Interface mutations in a nanobody designed against ZapA

The starting design is a 112-residue nanobody (VHH) modeled against a mostly helical surface of the cell division protein ZapA from Bacteroidota.

Target sequence: MGELSIKIKIIDREYPMRTEASDEERLRTAARLVNEQVSELRKRFGLDDKQDLLAMVAFLSLEEKMRAEEEKSTLERTLARKMSTLDDLISSVLAE

Starting nanobody: EVQLVESGGGLVQAGGSLRLSCVASGITIILSLLAWYRQPPGNERDWVATILLVFKHYADSVKGRFTVSRDNAKNTLYLQMNSLEPEDTATYYCWDYRTDIWGQGTLVTVSS

This is the structural model for those sequences.
Amino acid sequence: MGELSIKIKIIDREYPMRTEASDEERLRTAARLVNEQVSELRKRFGLDDKQDLLAMVAFLSLEEKMRAEEEKSTLERTLARKMSTLDDLISSVLAE
Amino acid sequence: EVQLVESGGGLVQAGGSLRLSCVASGITIILSLLAWYRQPPGNERDWVATILLVFKHYADSVKGRFTVSRDNAKNTLYLQMNSLEPEDTATYYCWDYRTDIWGQGTLVTVSS
């Protein structure tokens, strides 16, 4: 299992690191997505302050993650109720 | 379902002021990147102002004259427009970045 030496660029700063080969694509994808959102905010709103751009991206990303986690939790509870209802129905039919 | 409803538009003389409102439902505005855009008659929509948390940004053409704000209890976004000029005549829209939902717009007409 080999480690790779790669460079990840966020905005205008490069970060050299070592990573497992199986993780390289995920790391590069994450960096690309951050840079794309920074570029979008910069272009849409004429923003140049790197600290503000990163703070906005960080907040938007974390808020989206929190919403996704809440939606997942709600879906899991809904699925559990539906499966329990189905199980009860099947059990009552078989018992009769 | 996300819904945005603008109000407060009208006819005003140059040098006057108006405050636009955008009432949101289906989103929590303190957690949202929201923006005001405007579409002058016969033209494309132009960005006016953006708010996220404490971050507020303005197009150069409105800096010092317009102020974006929100009332979290009413889930409402505001655009305070002062020192209005005829060039500010447009339909004003609020917009939510995450959902890409637009309001129906409110017309502002500034007469000379």

All structures and outcomes here are computed rather than measured, so every effect on binding is a prediction. Residues are numbered sequentially along each chain, not by an antibody scheme.

The nanobody's CDR2 covers a largely hydrophobic patch. Its Leu52 lies against target Met56, Phe59 and Leu60, its Leu53 against target Phe59, its Phe55 against target Asp52, Ala55 and Met56, and its His57 against Leu47 in a target loop. Binder Leu33, Trp47 and Thr50 gather around target Phe45. In CDR1, Leu33 also reaches target Leu60, and Leu31 meets target Glu63. In CDR3, Trp95 rests on target Arg44, Tyr97 hydrogen-bonds to target Gln37 and Glu40, and Arg98 sits against the like-charged target Arg67. Each mutant is made from the template, meaning the best nanobody so far, which is initially this design.

Mutant 1. Leu31 to Tyr with Phe55 to Tyr is expected to reduce affinity greatly. The original residues touch target Glu63 and the patch around target Ala55, respectively, whereas the mutant cannot be placed reliably. Both mutations add a hydroxyl that may be costly to bury, but their effects are not separated here.

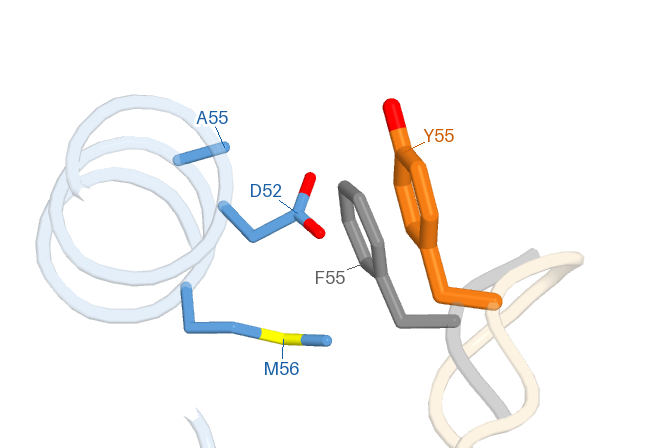
Phe55 to Tyr is shown beside target Asp52, Ala55 and Met56, with the old side chain gray, the new one orange and target residues blue. In every panel, a dashed line is a polar contact in that particular model; the discussion ignores those that don't recur across predictions.

Mutant 2. Leu33 to Phe is disfavored by the calculation. Leucine bridges target Phe45 and Leu60, and no dependable pose emerges with phenylalanine. Since the position stays hydrophobic, the likely difficulty is fitting a rigid ring among this template's side chains.

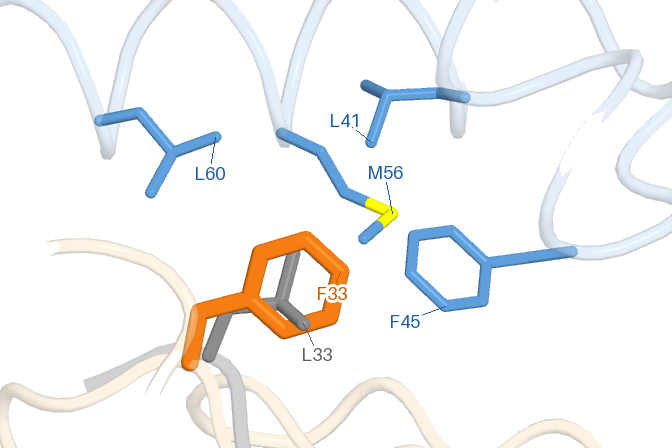
Leu33 to Phe is shown with target Leu41, Phe45, Met56 and Leu60.

Mutant 3. Combining Leu31 to Phe, Leu53 to Asp, Phe55 to Ile and Trp95 to Ser gives what is expected to be a much weaker binder. Its placement is uncertain. A carboxylate replaces the leucine beside target Phe59, and the rings against target Met56 and Arg44 disappear. Any of the four mutations could contribute.

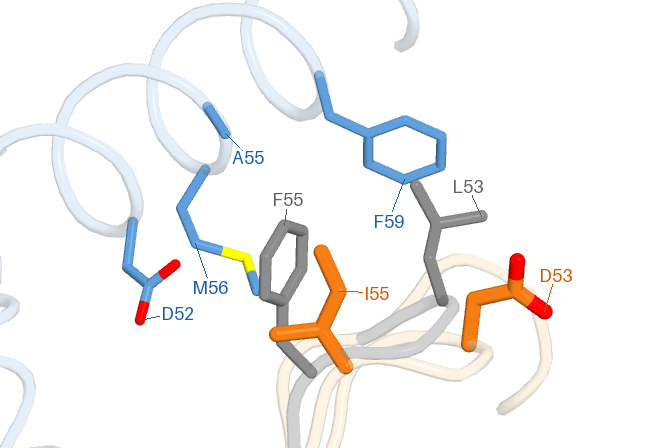
Phe55 to Ile and Leu53 to Asp appear with target Asp52, Ala55, Met56 and Phe59.

Mutant 4. Leu33 to Ala is expected to reduce affinity. The complex is too poorly defined to assign new contacts, but a methyl group is probably too short to span target Phe45 and Leu60 as leucine does.

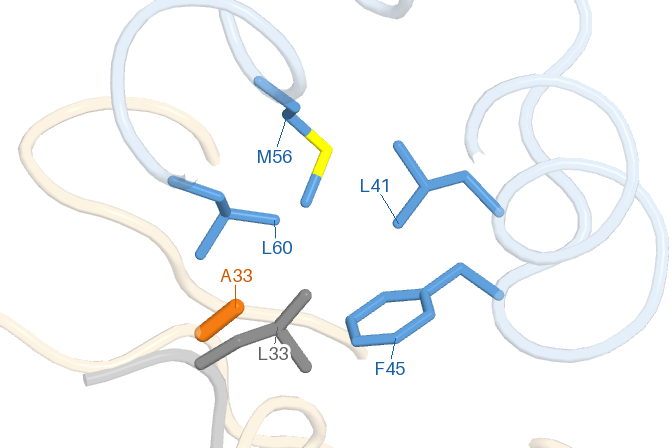
Target Leu41, Phe45, Met56 and Leu60 are drawn around Leu33 to Ala.

Mutant 5. Phe55 to Tyr alone is strongly disfavored by the calculation. The contacts with target Asp52, Ala55 and Met56 give way to an uncertain pose. The only addition is a hydroxyl at the ring tip, which may crowd the site or shed water without finding a partner. This mutation could suffice to explain mutant 1.

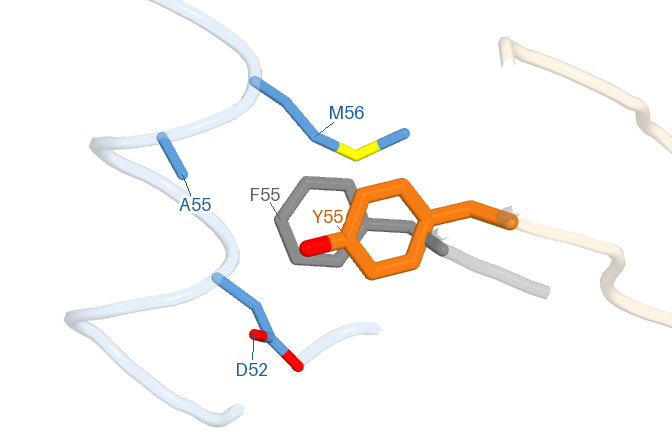
Phe55 to Tyr appears beside target Asp52, Ala55 and Met56.

Mutant 6. With Leu52 to Ala and Leu53 to Gln, the nanobody is expected to be a far weaker binder. Together the leucines cover target Met56, Phe59 and Leu60. Shortening one and making the other polar plausibly removes much of that hydrophobic cover, although there is no trustworthy pose to confirm it.

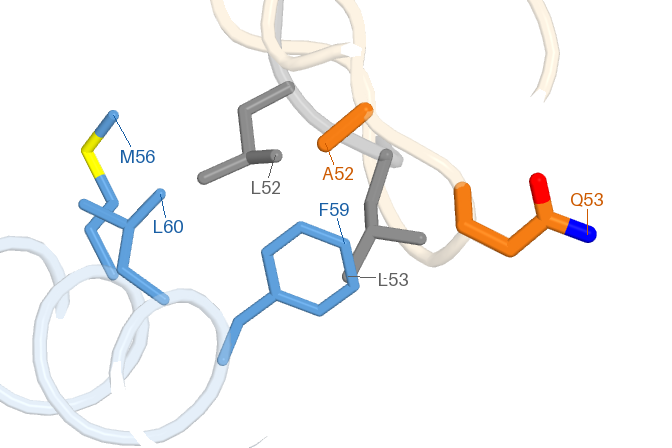
Leu52 to Ala and Leu53 to Gln are shown with target Met56, Phe59 and Leu60.

Mutant 7. Leu33 to Ile is disfavored by the calculation. Leucine's contacts with target Phe45 and Leu60 have no reliably modeled counterpart in the mutant. Isoleucine has the same size but branches nearer the backbone, suggesting that shape matters here as well as hydrophobicity.

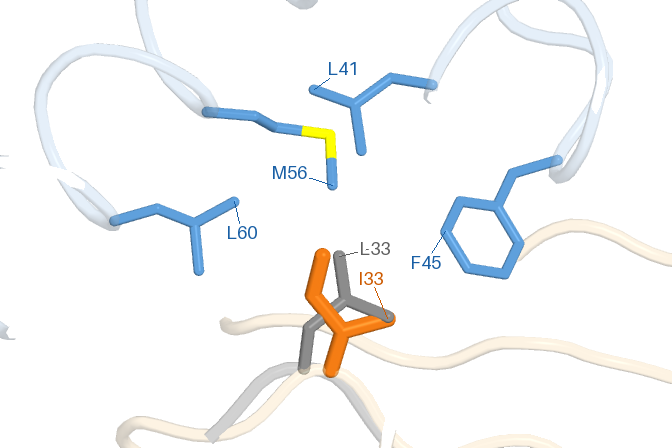
Leu33 to Ile is drawn with target Leu41, Phe45, Met56 and Leu60.

Mutant 8. Phe55 to Asn is expected to reduce affinity sharply. The mutant finds no convincing position on ZapA. A small polar amide probably cannot replace the broad nonpolar face that phenylalanine offers target Ala55 and Met56.

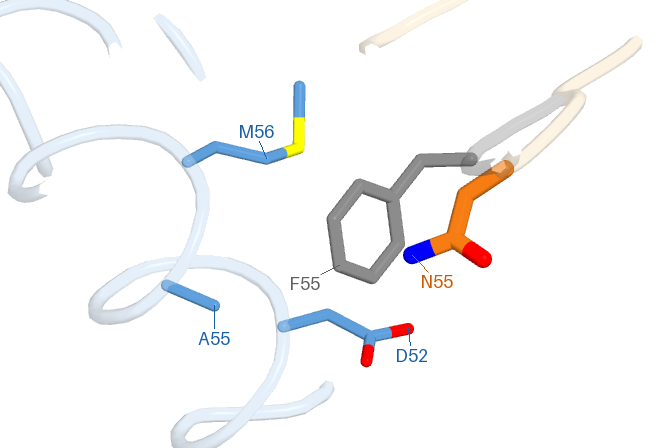
Phe55 to Asn is overlaid on the template's pose, with target Asp52, Ala55 and Met56.

Mutant 9. Leu52 to Arg together with Phe55 to Leu is heavily disfavored by the calculation. Arginine brings a charge to the position facing target Met56, Phe59 and Leu60, while leucine offers less surface than the ring beside target Ala55. Either could be responsible, and the new contacts are unresolved.

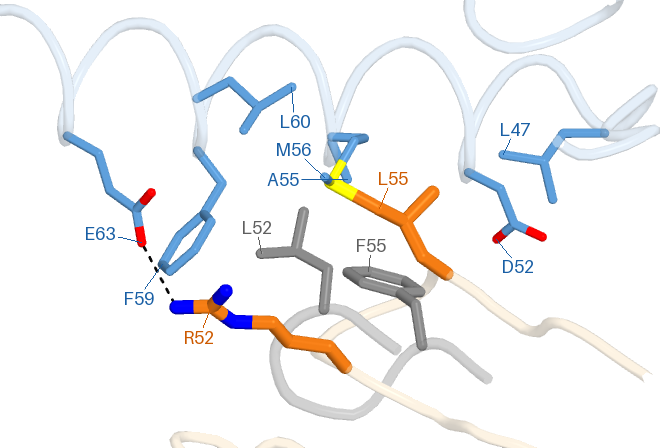
Phe55 to Leu and Leu52 to Arg appear with target Leu47, Asp52, Ala55, Met56, Phe59, Leu60 and Glu63.

Mutant 10. Thr50 to Val with Leu52 to Tyr is expected to enhance affinity, and this mutant becomes the template. Val50 keeps the contact with target Phe45 while trading a hydroxyl for a methyl, which should suit an aromatic neighbor. Tyr52 still covers target Met56, Phe59 and Leu60 and adds a hydrogen bond to the Leu60 backbone. Binder His57 also gains hydrogen bonds to the backbone of target Phe45 and Gly46, suggesting that CDR2 settles more snugly. The gain cannot be divided between the two mutations.

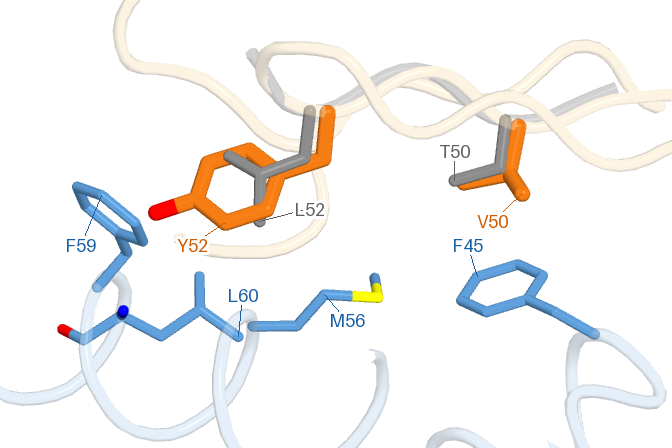
Leu52 to Tyr and Thr50 to Val are shown with target Phe45, Met56, Phe59 and Leu60.

Mutant 11. Phe55 to Arg plus His57 to Gln is expected to make a much weaker binder. Arginine could in principle pair with target Asp52, and glutamine could replace histidine's bonds to the target Phe45 and Gly46 backbone, but no credible pose supports either idea. Losing the ring at binder position 55 is one plausible cause.

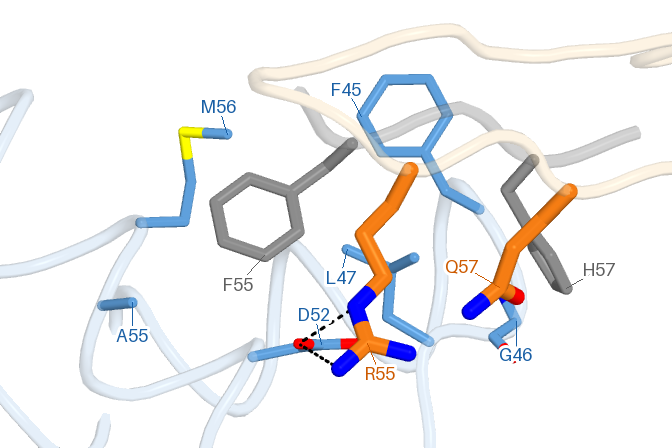
His57 to Gln and Phe55 to Arg appear with target Phe45, Gly46, Leu47, Asp52, Ala55 and Met56.

Mutant 12. Leu33 to Ile, now on the template carrying Val50 and Tyr52, is strongly disfavored by the calculation. Isoleucine retains target Phe45 and Leu60 and adds Met56, and binder Trp95 reaches target Phe45. However, binder Tyr52 loses its hydrogen bond to the target Leu60 backbone. The altered branching may displace neighboring residues, though the contacts do not fully explain so large a drop.

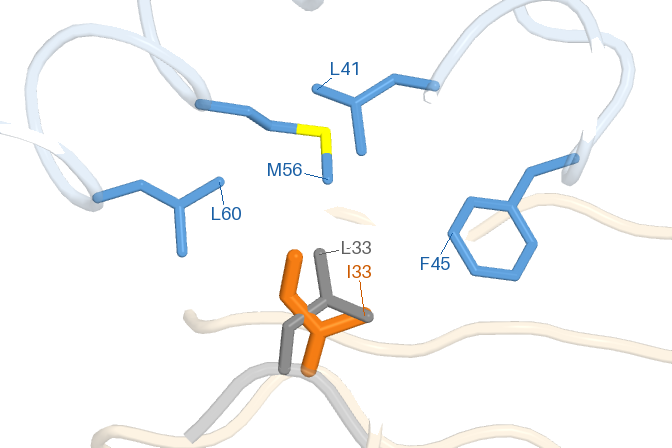
Target Leu41, Phe45, Met56 and Leu60 are shown around Leu33 to Ile.

Mutant 13. His57 to Asn is favored by the calculation and is carried forward. Asparagine preserves the hydrogen bonds to the backbone of target Phe45 and Gly46 and the contact with Leu47, although it no longer presses against Gly46. Binder Trp95 gains contact with target Phe45. The compact amide may satisfy the target loop with less crowding than the histidine ring.

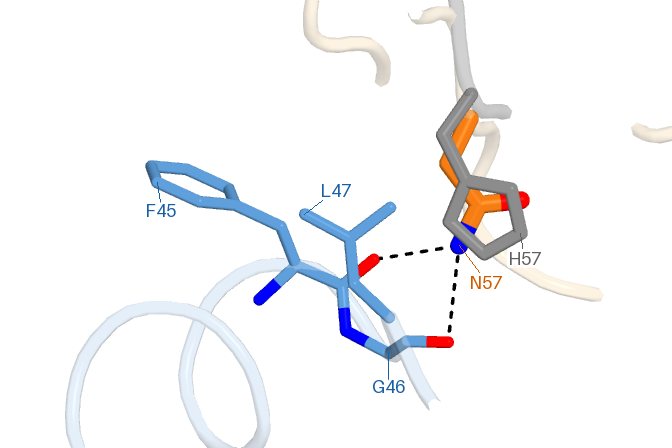
His57 to Asn is drawn beside target Phe45, Gly46 and Leu47.

Mutant 14. Phe55 to Asn with Asn57 to Phe is expected to reduce affinity greatly. The exchange removes the ring against target Asp52 and Met56 and puts one at the target loop, where it cannot form asparagine's side-chain hydrogen bonds. The pose becomes uncertain despite unchanged composition, suggesting that the nonpolar and polar roles are not interchangeable.

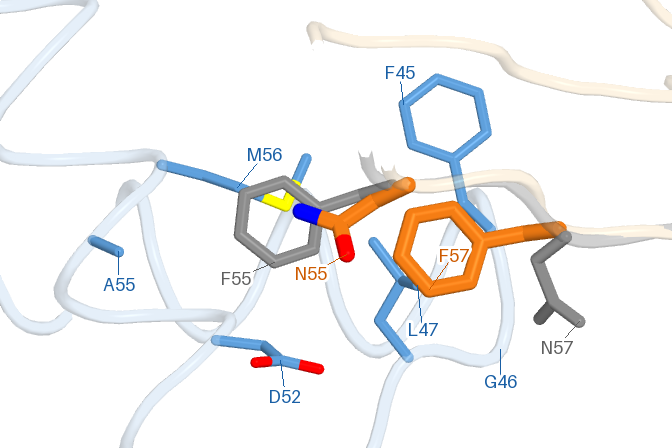
Asn57 to Phe and Phe55 to Asn are overlaid on the template's pose, with target Phe45, Gly46, Leu47, Asp52, Ala55 and Met56.

Mutant 15. The nanobody carrying Ile29 to Val, Ile30 to Leu, Leu33 to Phe and Phe55 to Trp is expected to be a stronger binder, and all four mutations enter the template. Binder positions 29 and 30 make no persistent target contact before or after. Leu33 touches only target Phe45 in the preceding template, whereas Phe33 also reaches Leu41 and Leu60. Trp55 keeps target Asp52 and Met56, extends to Ala55 and Phe59, and hydrogen-bonds to Asp52, as suits a broad ring bearing an NH donor. Binder Tyr52 loses its bond to the target backbone. No single mutation can take the credit, and the contrast with mutant 2 suggests that Phe33 either depends on its neighbors or is offset by them.

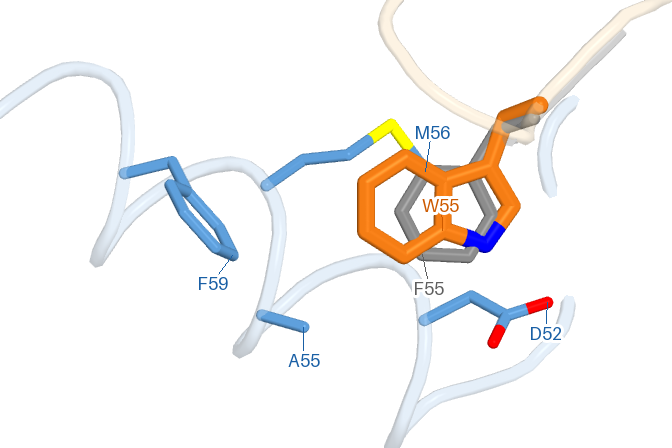
Phe55 to Trp is shown with target Asp52, Ala55, Met56 and Phe59.

Mutant 16. Phe33 to His is heavily disfavored by the calculation. Phenylalanine sits among target Leu41, Phe45 and Leu60, while the histidine mutant has no well-defined placement. Histidine keeps a flat ring, but its nitrogens probably lack partners among these nonpolar side chains.

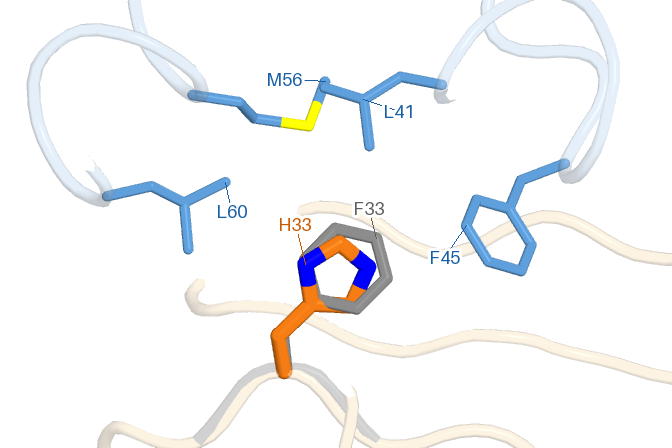
Phe33 to His is overlaid on the template's pose, with target Leu41, Phe45, Met56 and Leu60.

Mutant 17. Leu53 to Val and Trp55 to Arg together are expected to reduce affinity sharply. Both original residues touch target Phe59, and the mutant's contacts cannot be assigned. Valine has less reach, and any attraction between arginine and target Asp52 seems insufficient to offset the combined loss of hydrophobic surface.

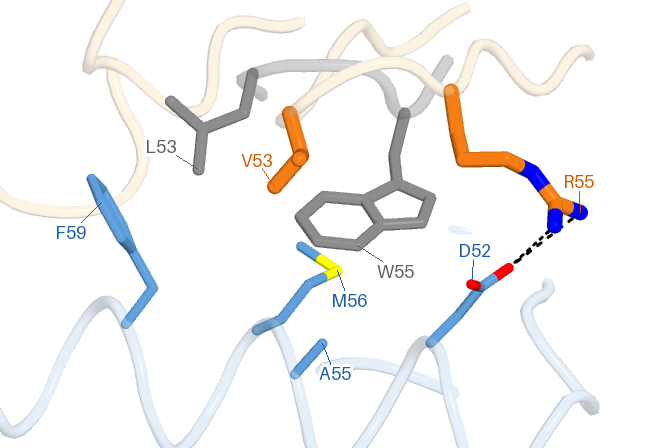
Trp55 to Arg and Leu53 to Val appear with target Asp52, Ala55, Met56 and Phe59.

Mutant 18. Tyr52 to Leu, which restores the starting residue, is expected to give a far weaker binder. Leucine touches the same target Met56, Phe59 and Leu60, but binder Trp55 loses its hydrogen bond to target Asp52. This single mutation isolates the value of Tyr52 in this template. Because its own bond to the target backbone is already absent, tyrosine may act by filling the site and helping to position Trp55.

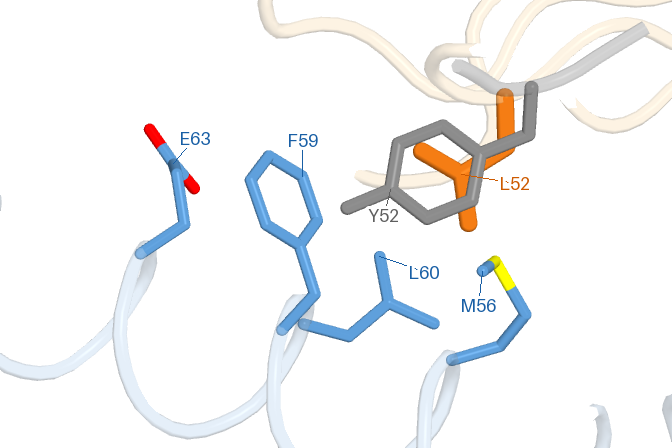
Tyr52 to Leu is drawn with target Met56, Phe59, Leu60 and Glu63.

Mutant 19. The combination of Phe33 to Tyr, Tyr52 to Phe, Leu53 to Ile and Tyr97 to Phe is strongly disfavored by the calculation. Tyr33 keeps its hydrophobic neighbors and hydrogen-bonds to target Glu40, Phe52 adds target Phe45, and Ile53 stays on target Phe59. Phe97, however, loses the hydrogen bonds to target Gln37 and Glu40 and all lasting contact with ZapA. Elsewhere, binder Trp47 shifts from target Phe45 to Arg44, binder Val50 gains Arg44, and binder Trp55 gains Phe45. Hydrogen bonds from binder Tyr37 to target Arg44 and from binder Trp55 to target Asp52 disappear. The lost polar contacts probably outweigh the gains, though no individual mutation is isolated.

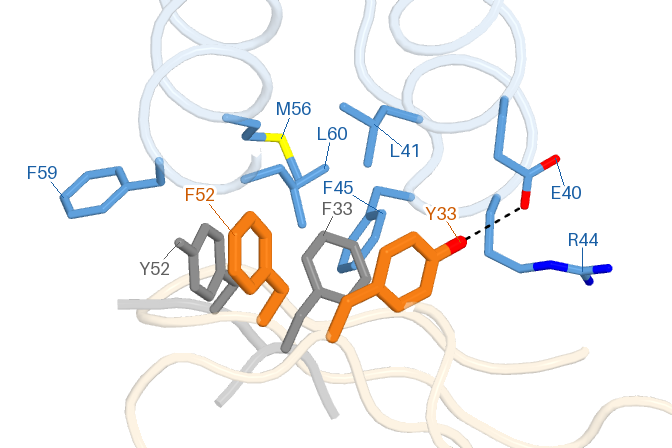
Phe33 to Tyr and Tyr52 to Phe appear with target Glu40, Leu41, Arg44, Phe45, Met56, Phe59 and Leu60.

The best design overall is mutant 15, which differs from the start by Ile29 to Val, Ile30 to Leu, Leu33 to Phe, Thr50 to Val, Leu52 to Tyr, Phe55 to Trp and His57 to Asn. It is expected to be a much stronger binder than the starting nanobody, and its interface is modeled with moderate confidence.

Final sequence: EVQLVESGGGLVQAGGSLRLSCVASGITVLLSFLAWYRQPPGNERDWVAVIYLVWKNYADSVKGRFTVSRDNAKNTLYLQMNSLEPEDTATYYCWDYRTDIWGQGTLVTVSS

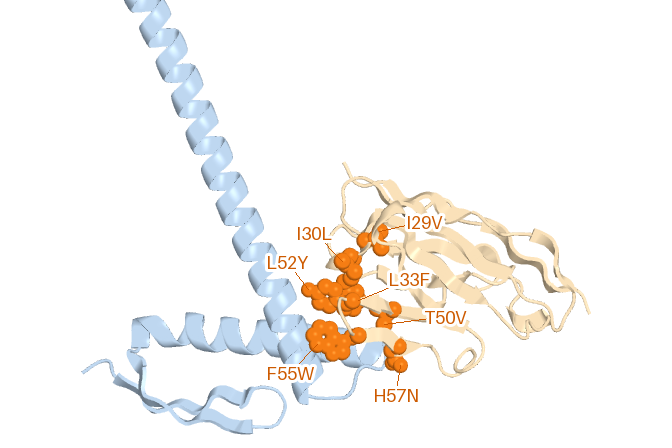
The whole final complex shows the target in pale blue and the binder in pale orange, with side chains that differ from the start as orange spheres.

The predictions favor a binder that covers ZapA's hydrophobic patch with closely fitting aromatic side chains. Tyrosine at binder position 52, over target Met56, Phe59 and Leu60, has direct support from a single mutation. Position 55 favors a large, mostly nonpolar ring, either phenylalanine or, in the best design, a tryptophan that also bonds to target Asp52. Position 33 favors leucine or, with suitable neighbors, phenylalanine against target Leu41, Phe45 and Leu60. Binder Trp47, Val50, Leu53 and Trp95 complete the cover, although none is tested alone. Around it, the favored design has a small amide at position 57 for the target loop backbone, and tyrosine hydroxyls at position 97 for target Gln37 and Glu40 and at position 37 for target Arg44.

The predictions disfavor alanine, isoleucine or histidine at binder position 33, tyrosine or asparagine at 55, and a return to leucine at 52. With less certainty about the individual cause, they also disfavor combinations that put a charge at 52, 53 or 55 or remove the hydroxyl at 97. Extra nonpolar contacts are not enough by themselves, and even conservative mutations can be costly when they disturb the fit or hydrogen bonds of their neighbors.